The target is large ribosomal subunit protein uL22 from bacteria.

Target sequence: MEAIAKARYVRIGPRKLRRIREIVIGNEVNKAIQTLQSLPQKGAKILVKVLKSALSNARQKAGEEKMWKVKNLIIDEGPKLKRYRIAAMGRAVMIRKRTSHITVILEDIEGEK

Starting antibody Fv, numbered sequentially along each chain (H: marks heavy, L: light, and target residues have no prefix): VH: QVQLQESGPGLVKPSETLSLTCTVSGFPVSLFDSHWVRQAPGKGLEWLGVIGITGFPHYNTPFTSRLTISVDTSKNQFSLKLSSVTAADTAVYYCARMDFSDDNHWGQGTLVTVSS VL: EIVLTQSPDFQSVTPKEKVTITCRASQSVSRNLHWYQQKPDQSPKLLIKHASTLVSGIPSRFSGSGSGTDFTLTINSLEAEDAATYYCQQDYSWELTFGQGTKLEIK

Predicted structure:
Amino acid sequence: MEAIAKARYVRIGPRKLRRIREIVIGNEVNKAIQTLQSLPQKGAKILVKVLKSALSNARQKAGEEKMWKVKNLIIDEGPKLKRYRIAAMGRAVMIRKRTSHITVILEDIEGEK
Amino acid sequence: QVQLQESGPGLVKPSETLSLTCTVSGFPVSLFDSHWVRQAPGKGLEWLGVIGITGFPHYNTPFTSRLTISVDTSKNQFSLKLSSVTAADTAVYYCARMDFSDDNHWGQGTLVTVSS
Amino acid sequence: EIVLTQSPDFQSVTPKEKVTITCRASQSVSRNLHWYQQKPDQSPKLLIKHASTLVSGIPSRFSGSGSGTDFTLTINSLEAEDAATYYCQQDYSWELTFGQGTKLEIK
């Protein structure tokens, strides 16, 4: 049994998110959330939101008594976005910001009570 | 229970801005991507755009110059504004949560007519 | 943009017959293809997700198959209540698209 959540057009690069992925894959979802909440990175805060979304979906599907693990966390590259930043002397400089698409897949843990 | 409900004026004059709100209950709007879809009378479904959990929107290409999607987490709502409307924008407008985990949640839809 | 082309656009069918609707994608969408039923004056209702997974509460006469570019929705024994418009939809691309729709009517 699986529960899924997606977040599109997240304003952080996929490389930064992929580094955090390894910390949470295979863990029970609440433990994964606790681990990420202890980290200072912007990517960790975003992943907490997506994991909570997936857990909410899981609970609607199977009730609150089942336990879930992080089966997979898929990070896809999104489009680059134009941004203008005010540089020295008030000059505008164009920069391109990376985005990501995140898919979280939870799987139920057999043998929970 | 998860519920989405569209609200807003059913009649908008040409060249004005169409403005709709989706009120969400049963889940925090901040934890899911929030979509707008429309359907002209007798026509198919057209995806308009999404606002992500970080508050960042993405619009279907034809609408990038006219469409604004925003979220108000304090009211658990998200909104659509479509500027410079014409008769071609007459449609039923749906708000939706489309994550395909098991539940796919749509509002009832609201007809917006663009007419003088 | 990924274009989804359904076939047929319209079909008049006899109850209890097997009905097949196809959806062809302009490029591979893997299994990220979903089917909806829409009755007049109603919002779309999800029938099949991820090409072949039947949504909870949907009658077992509905099934889906396919992967990549070619997908099929099948109704194995049509009921009168199945008269509706059917849409395929992909979310492989982060810009979602729908097929043009297939209207089924009862003879």

Every effect on binding described here, like every structure, comes from computer prediction rather than a laboratory test.

## Variant 1: H:S101

In which direction does S to I at position H:101 push binding? Downward, the model predicts. The serine hydrogen-bonds to the backbone of I4 and rests against I4 and N57. Isoleucine has no hydroxyl to make that bond, which may be why the variant cannot be placed reliably. The starting design remains the template, the best design so far and the base for the next variant.

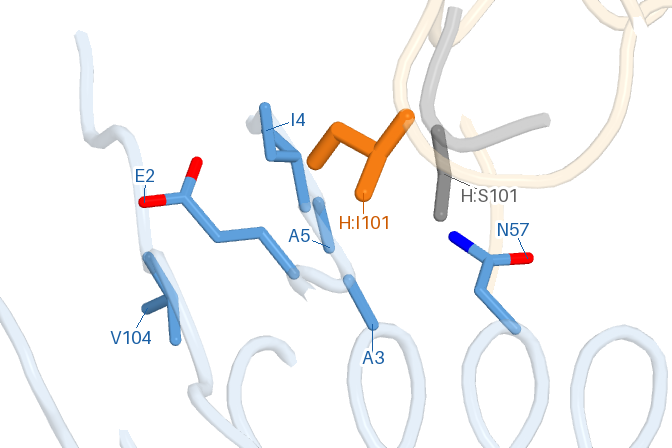
S to I at H:101 near I4 and N57, with the old side chain gray, the new one orange and target residues blue. Each close-up shows one of several predicted models, with close polar atoms joined by dashes; the text goes by what most predictions agree on, which may be fewer bonds.

## Variant 2: H:D33 and H:D102

Would D to I at position H:33, with D to E at H:102, be expected to raise or lower binding? Lower it, most likely. H:D33 touches A7, hydrogen-bonds to the backbone of R8 and forms a salt bridge with its side chain, while H:D102 only grazes K61. No dependable pose emerges. Losing the charge opposite R8 is a plausible cause, though neither substitution is tested alone.

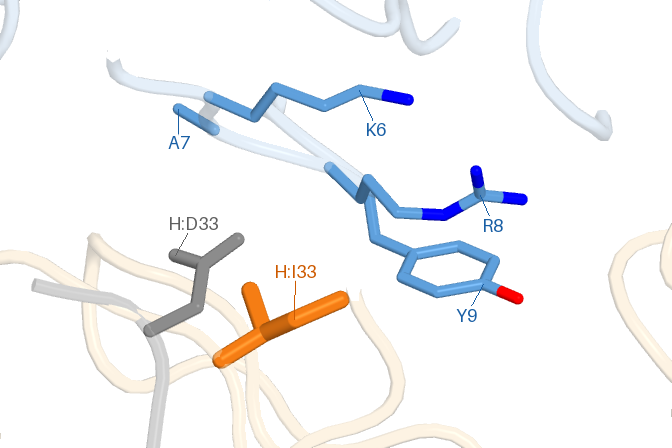
D to I at H:33 beside A7 and R8.

## Variant 3: H:F32, L:D91 and L:E95

Is there any binding penalty from F to L at position H:32, D to G at L:91 and E to K at L:95? Yes, a penalty is predicted. H:F32 and L:E95 touch the target only lightly, but L:D91 forms salt bridges with K6 and R8. The new pose is uncertain, perhaps because removing acids and adding a lysine suits this basic patch poorly.

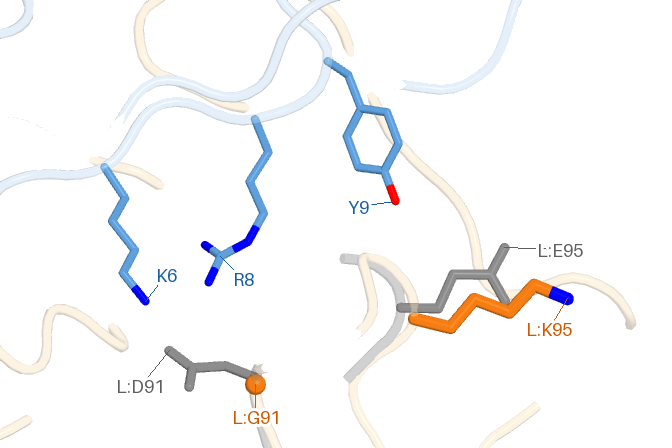
D to G at L:91 and E to K at L:95, with K6, R8 and Y9.

## Variant 4: H:S101 and L:W94

Which way does predicted affinity shift with S to F at position H:101 and W to Y at L:94? It likely drops. Phenylalanine cannot make serine's hydrogen bond to I4, and tyrosine is smaller than the tryptophan lying against K6, R8, Y9 and the target's histidine H101. Either could matter, and there is no trustworthy pose to tell them apart.

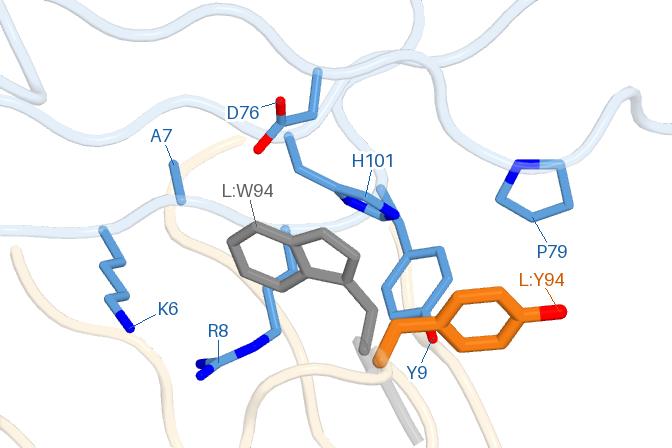
W to Y at L:94 among target residues K6, R8, Y9 and H101.

## Variant 5: H:F27, H:S30 and H:S101

Would F to Y at position H:27, S to D at H:30 and S to I at H:101 hurt binding? No, they are predicted to help a great deal. Where H:S30 only brushes K49, aspartate forms a salt bridge with it. H:Y27 gains a faint contact with S56, and H:I101 trades serine's hydrogen bond for packing against I4 and A5. The binder also shifts, settling H:F32 against S56 and taking H:I53 off A7.

The new charge pair is an appealing explanation, but the credit belongs to the set. Isoleucine at H:101 is unfavorable alone, so its effect may depend on the pose. All three substitutions enter the template.

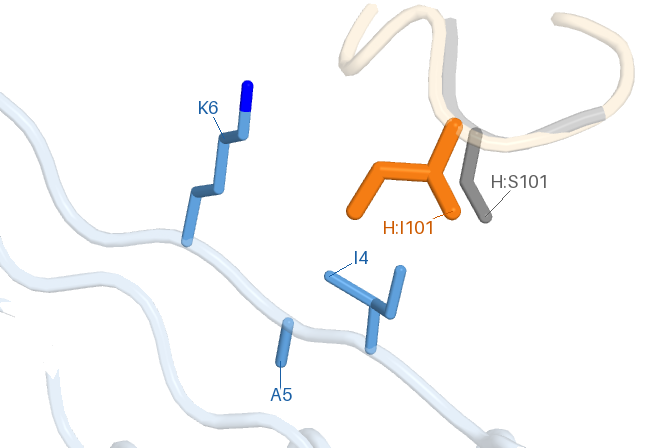
S to I at H:101 beside I4, A5 and K6.

## Variant 6: H:G26, H:F32 and L:D91

In which direction do G to N at position H:26, F to N at H:32 and D to N at L:91 push binding? Sharply downward, by prediction. In the template, the H:G26 backbone hydrogen-bonds to Q60, H:F32 covers the helix residues S53, S56 and N57, and L:D91 pairs with R8. Asparagine supplies neither the ring nor the charge, which could explain why no clear pose is found.

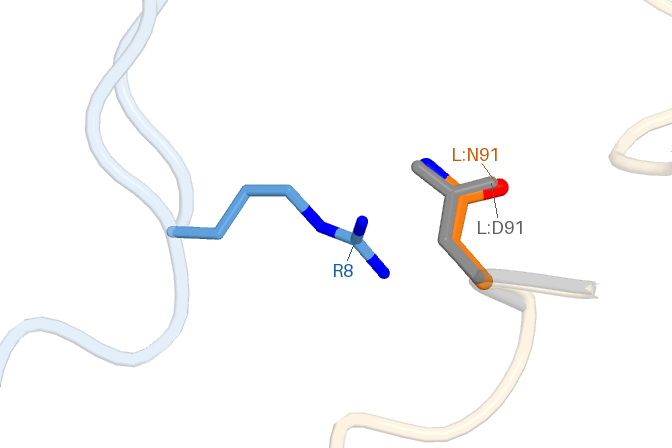
D to N at L:91 opposite R8.

## Variant 7: H:G26, H:D30 and H:L31

Relative to the template, would G to N at position H:26, D to Q at H:30 and L to V at H:31 be expected to raise or lower binding? Most likely lower it, and by a lot. Neutral glutamine cannot keep the salt bridge to K49, and valine may be too short to reach K52 and S53 as leucine does. Replacing the glycine by Q60 could also strain the loop, but the variant's placement is too doubtful to tell.

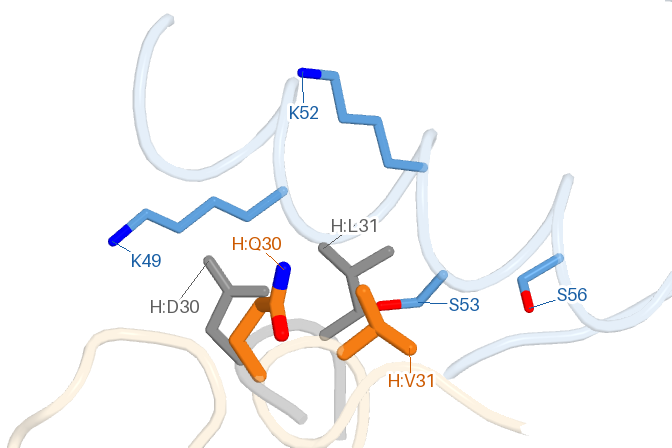
L to V at H:31 and D to Q at H:30, near K49, K52 and S53.

## Variant 8: H:F32

Any binding penalty from F to L at position H:32 alone? Yes, a large one is predicted. The ring lies across S53, S56 and N57, whereas leucine holds no lasting contact. H:Y27 picks up hydrogen bonds to S53 and packing on S56, but the H:D30 salt bridge to K49 disappears. Being hydrophobic is apparently not enough here, and a flat ring may help seat the whole loop.

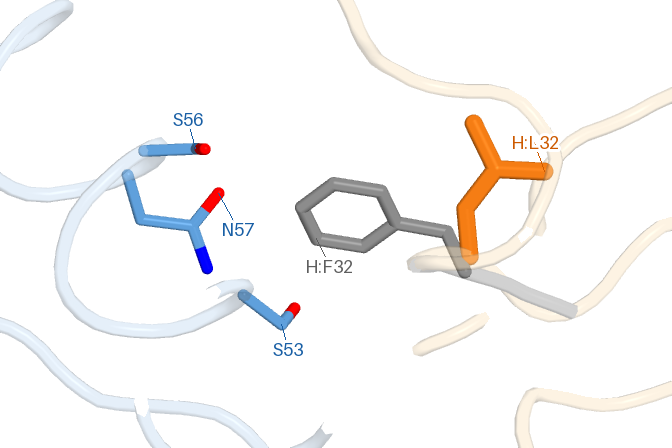
F to L at H:32 facing S53, S56 and N57.

## Variant 9: H:F32, H:I101 and L:W94

Which way does modelled affinity move with F to H at position H:32, I to T at H:101 and W to D at L:94? Likely neither way, so the template stays. H:H32 replaces helix packing with a hydrogen bond to S53, and H:T101 keeps I4 and A5 while adding K6. L:D94 stops packing against Y9 but retains the backbone bond to it, touches P79 and hydrogen-bonds to the target's H101.

As the binder shifts, H:L31 leaves K52 and S53, while H:D33 engages R8 and H:V50 meets Y9. Gains and losses seem to cancel.

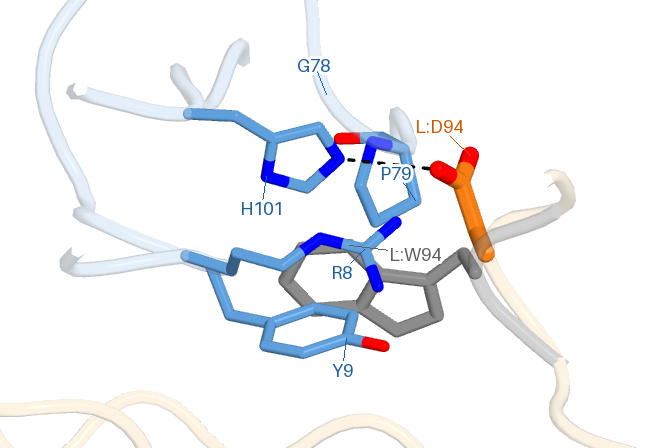
W to D at L:94 with target residues Y9, P79 and H101.

## Variant 10: H:P28 and L:W94

Would P to K at position H:28 and W to M at L:94 hurt how the binder sticks? No, they are expected to help, and both join the template. Proline skims S56, while lysine makes no consistent contact. Methionine keeps tryptophan's backbone hydrogen bond and packing with Y9. These contacts do not explain the gain.

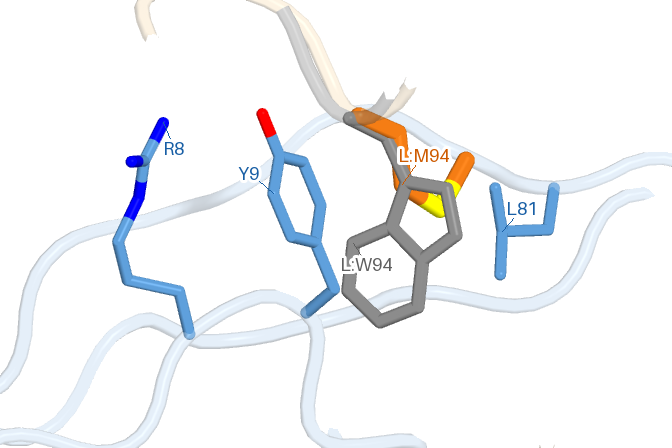
W to M at L:94 near R8, Y9 and the target's L81.

## Variant 11: H:F56 and H:D102

Where do F to L at position H:56 and D to I at H:102 push binding? Far downward, according to the model. H:F56 leans on the loop residue R11, and H:D102 sits at the edge of K61. Rings and acids can both partner positive side chains, so aliphatic replacements may suit these spots less well. With the pose unresolved, the blame cannot be divided.

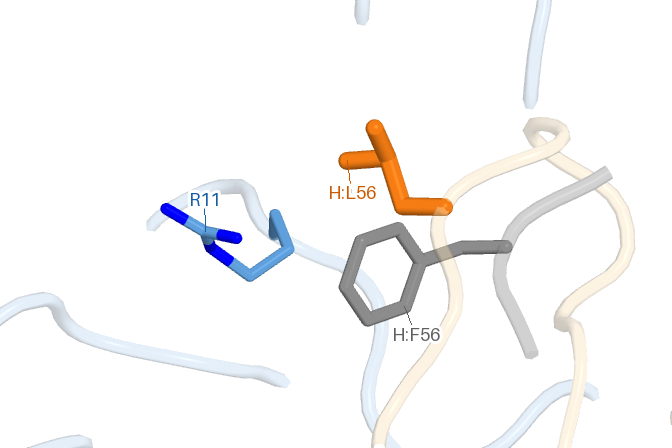
F to L at H:56 next to R11.

## Variant 12: H:Y27, H:L31 and H:I101

Are Y to F at position H:27, L to F at H:31 and I to S at H:101 predicted to raise or lower binding? Lower it greatly, the model says. The substitutions at H:27, near S56, and H:101, against I4 and A5, restore starting residues. The other puts a bulky ring where leucine fits against K52 and S53. Crowding there is possible, but no convincing pose is available to show it.

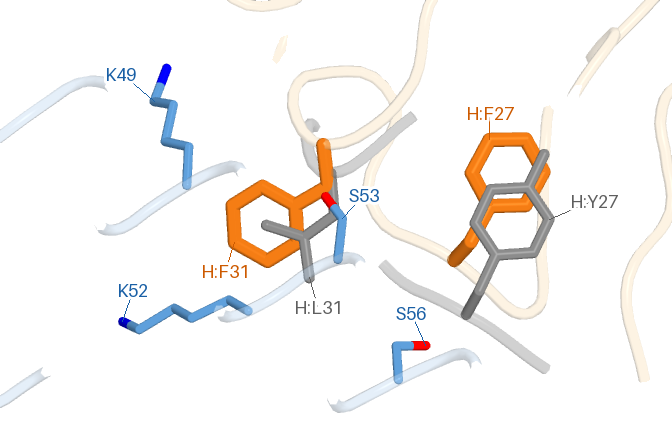
L to F at H:31 and Y to F at H:27, with K52, S53 and S56.

## Variant 13: H:F56

Any binding penalty from F to E at position H:56? None, it is a predicted bonus. Glutamate lies against R11 as the ring did and adds a salt bridge to it. Because nothing else is substituted, the gain belongs to this position, probably through the matching of opposite charges. H:E56 enters the template.

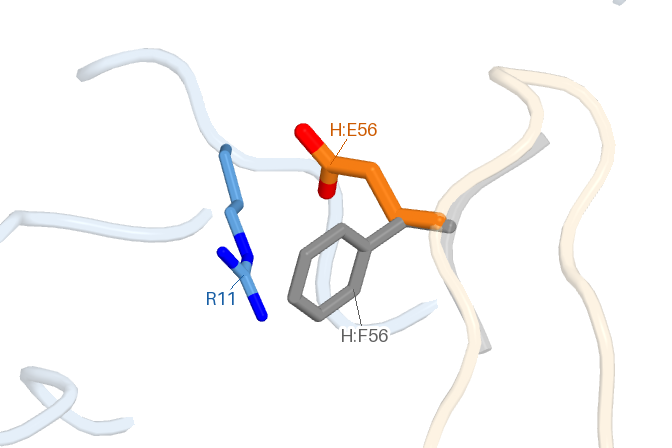
F to E at H:56 next to R11.

## Variant 14: H:D30, H:L31 and H:F32

Would D to M at position H:30, L to Y at H:31 and F to N at H:32 hurt binding? Yes, they are predicted to hurt badly. This stretch holds the target's helix from K49 to N57. The variant removes its charge, enlarges its leucine and gives up the ring at H:32, which together may be why it finds no settled position.

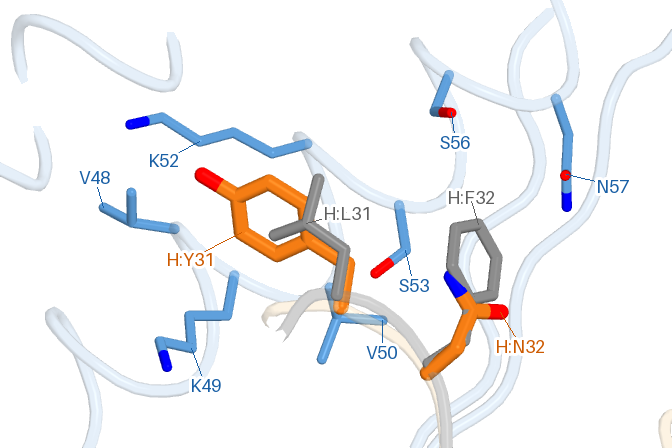
L to Y at H:31 and F to N at H:32, along K49, K52, S53, S56 and N57.

## Variant 15: L:M94

In which direction does M to W at position L:94 shift predicted affinity? Neither, as it is likely about unchanged. Both residues nestle against Y9 and the target's L81, and both hydrogen-bond to Y9 through the backbone. The template keeps methionine. The tie hints that H:K28 contributed to the gain in variant 10, although it is never tested alone.

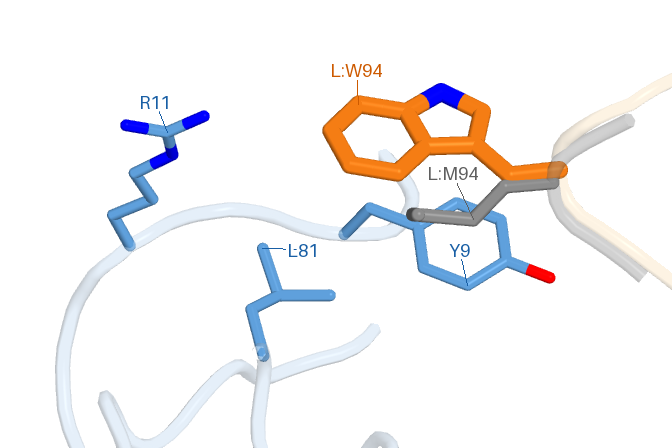
M to W at L:94 with target residues Y9, R11 and L81.

## What uL22 wants from a binder

The best design is variant 13, predicted to bind far better than the start and modelled with a confident interface. It carries H:Y27, H:K28, H:D30, H:E56, H:I101 and L:M94.

Final sequence: VH: QVQLQESGPGLVKPSETLSLTCTVSGYKVDLFDSHWVRQAPGKGLEWLGVIGITGEPHYNTPFTSRLTISVDTSKNQFSLKLSSVTAADTAVYYCARMDFIDDNHWGQGTLVTVSS VL: EIVLTQSPDFQSVTPKEKVTITCRASQSVSRNLHWYQQKPDQSPKLLIKHASTLVSGIPSRFSGSGSGTDFTLTINSLEAEDAATYYCQQDYSMELTFGQGTKLEIK

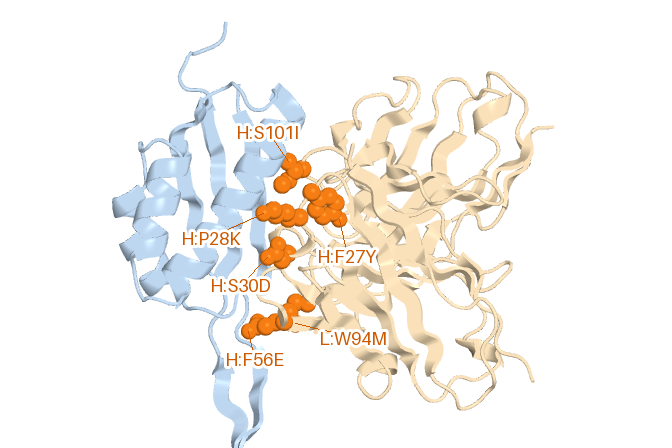
The final complex, with the target pale blue, the binder pale orange and side chains that differ from the start as orange spheres.

The predictions favor acids facing the target's basic residues: H:D30 at K49, H:E56 at R11 and L:D91 at R8. The evidence is cleanest for H:E56, since the other two change only in combinations.

Along the helix, they favor leucine at H:31 and phenylalanine at H:32, supported by hydrogen bonds from the H:I53 backbone to K49 and from H:R97 to N57. Histidine at H:32 is tolerated in one combination. On the strand, H:I101 fits against I4 and A5 when accompanied by H:Y27 and H:D30. L:Y92 and L:M94 hold Y9 through backbone bonds, and L:94 accepts methionine or tryptophan about equally.

The predictions argue against leucine at H:32, and against combinations that remove the acids facing R8 or K49, resize H:L31, put asparagine at H:32, or place aliphatic residues at both H:56 and H:102.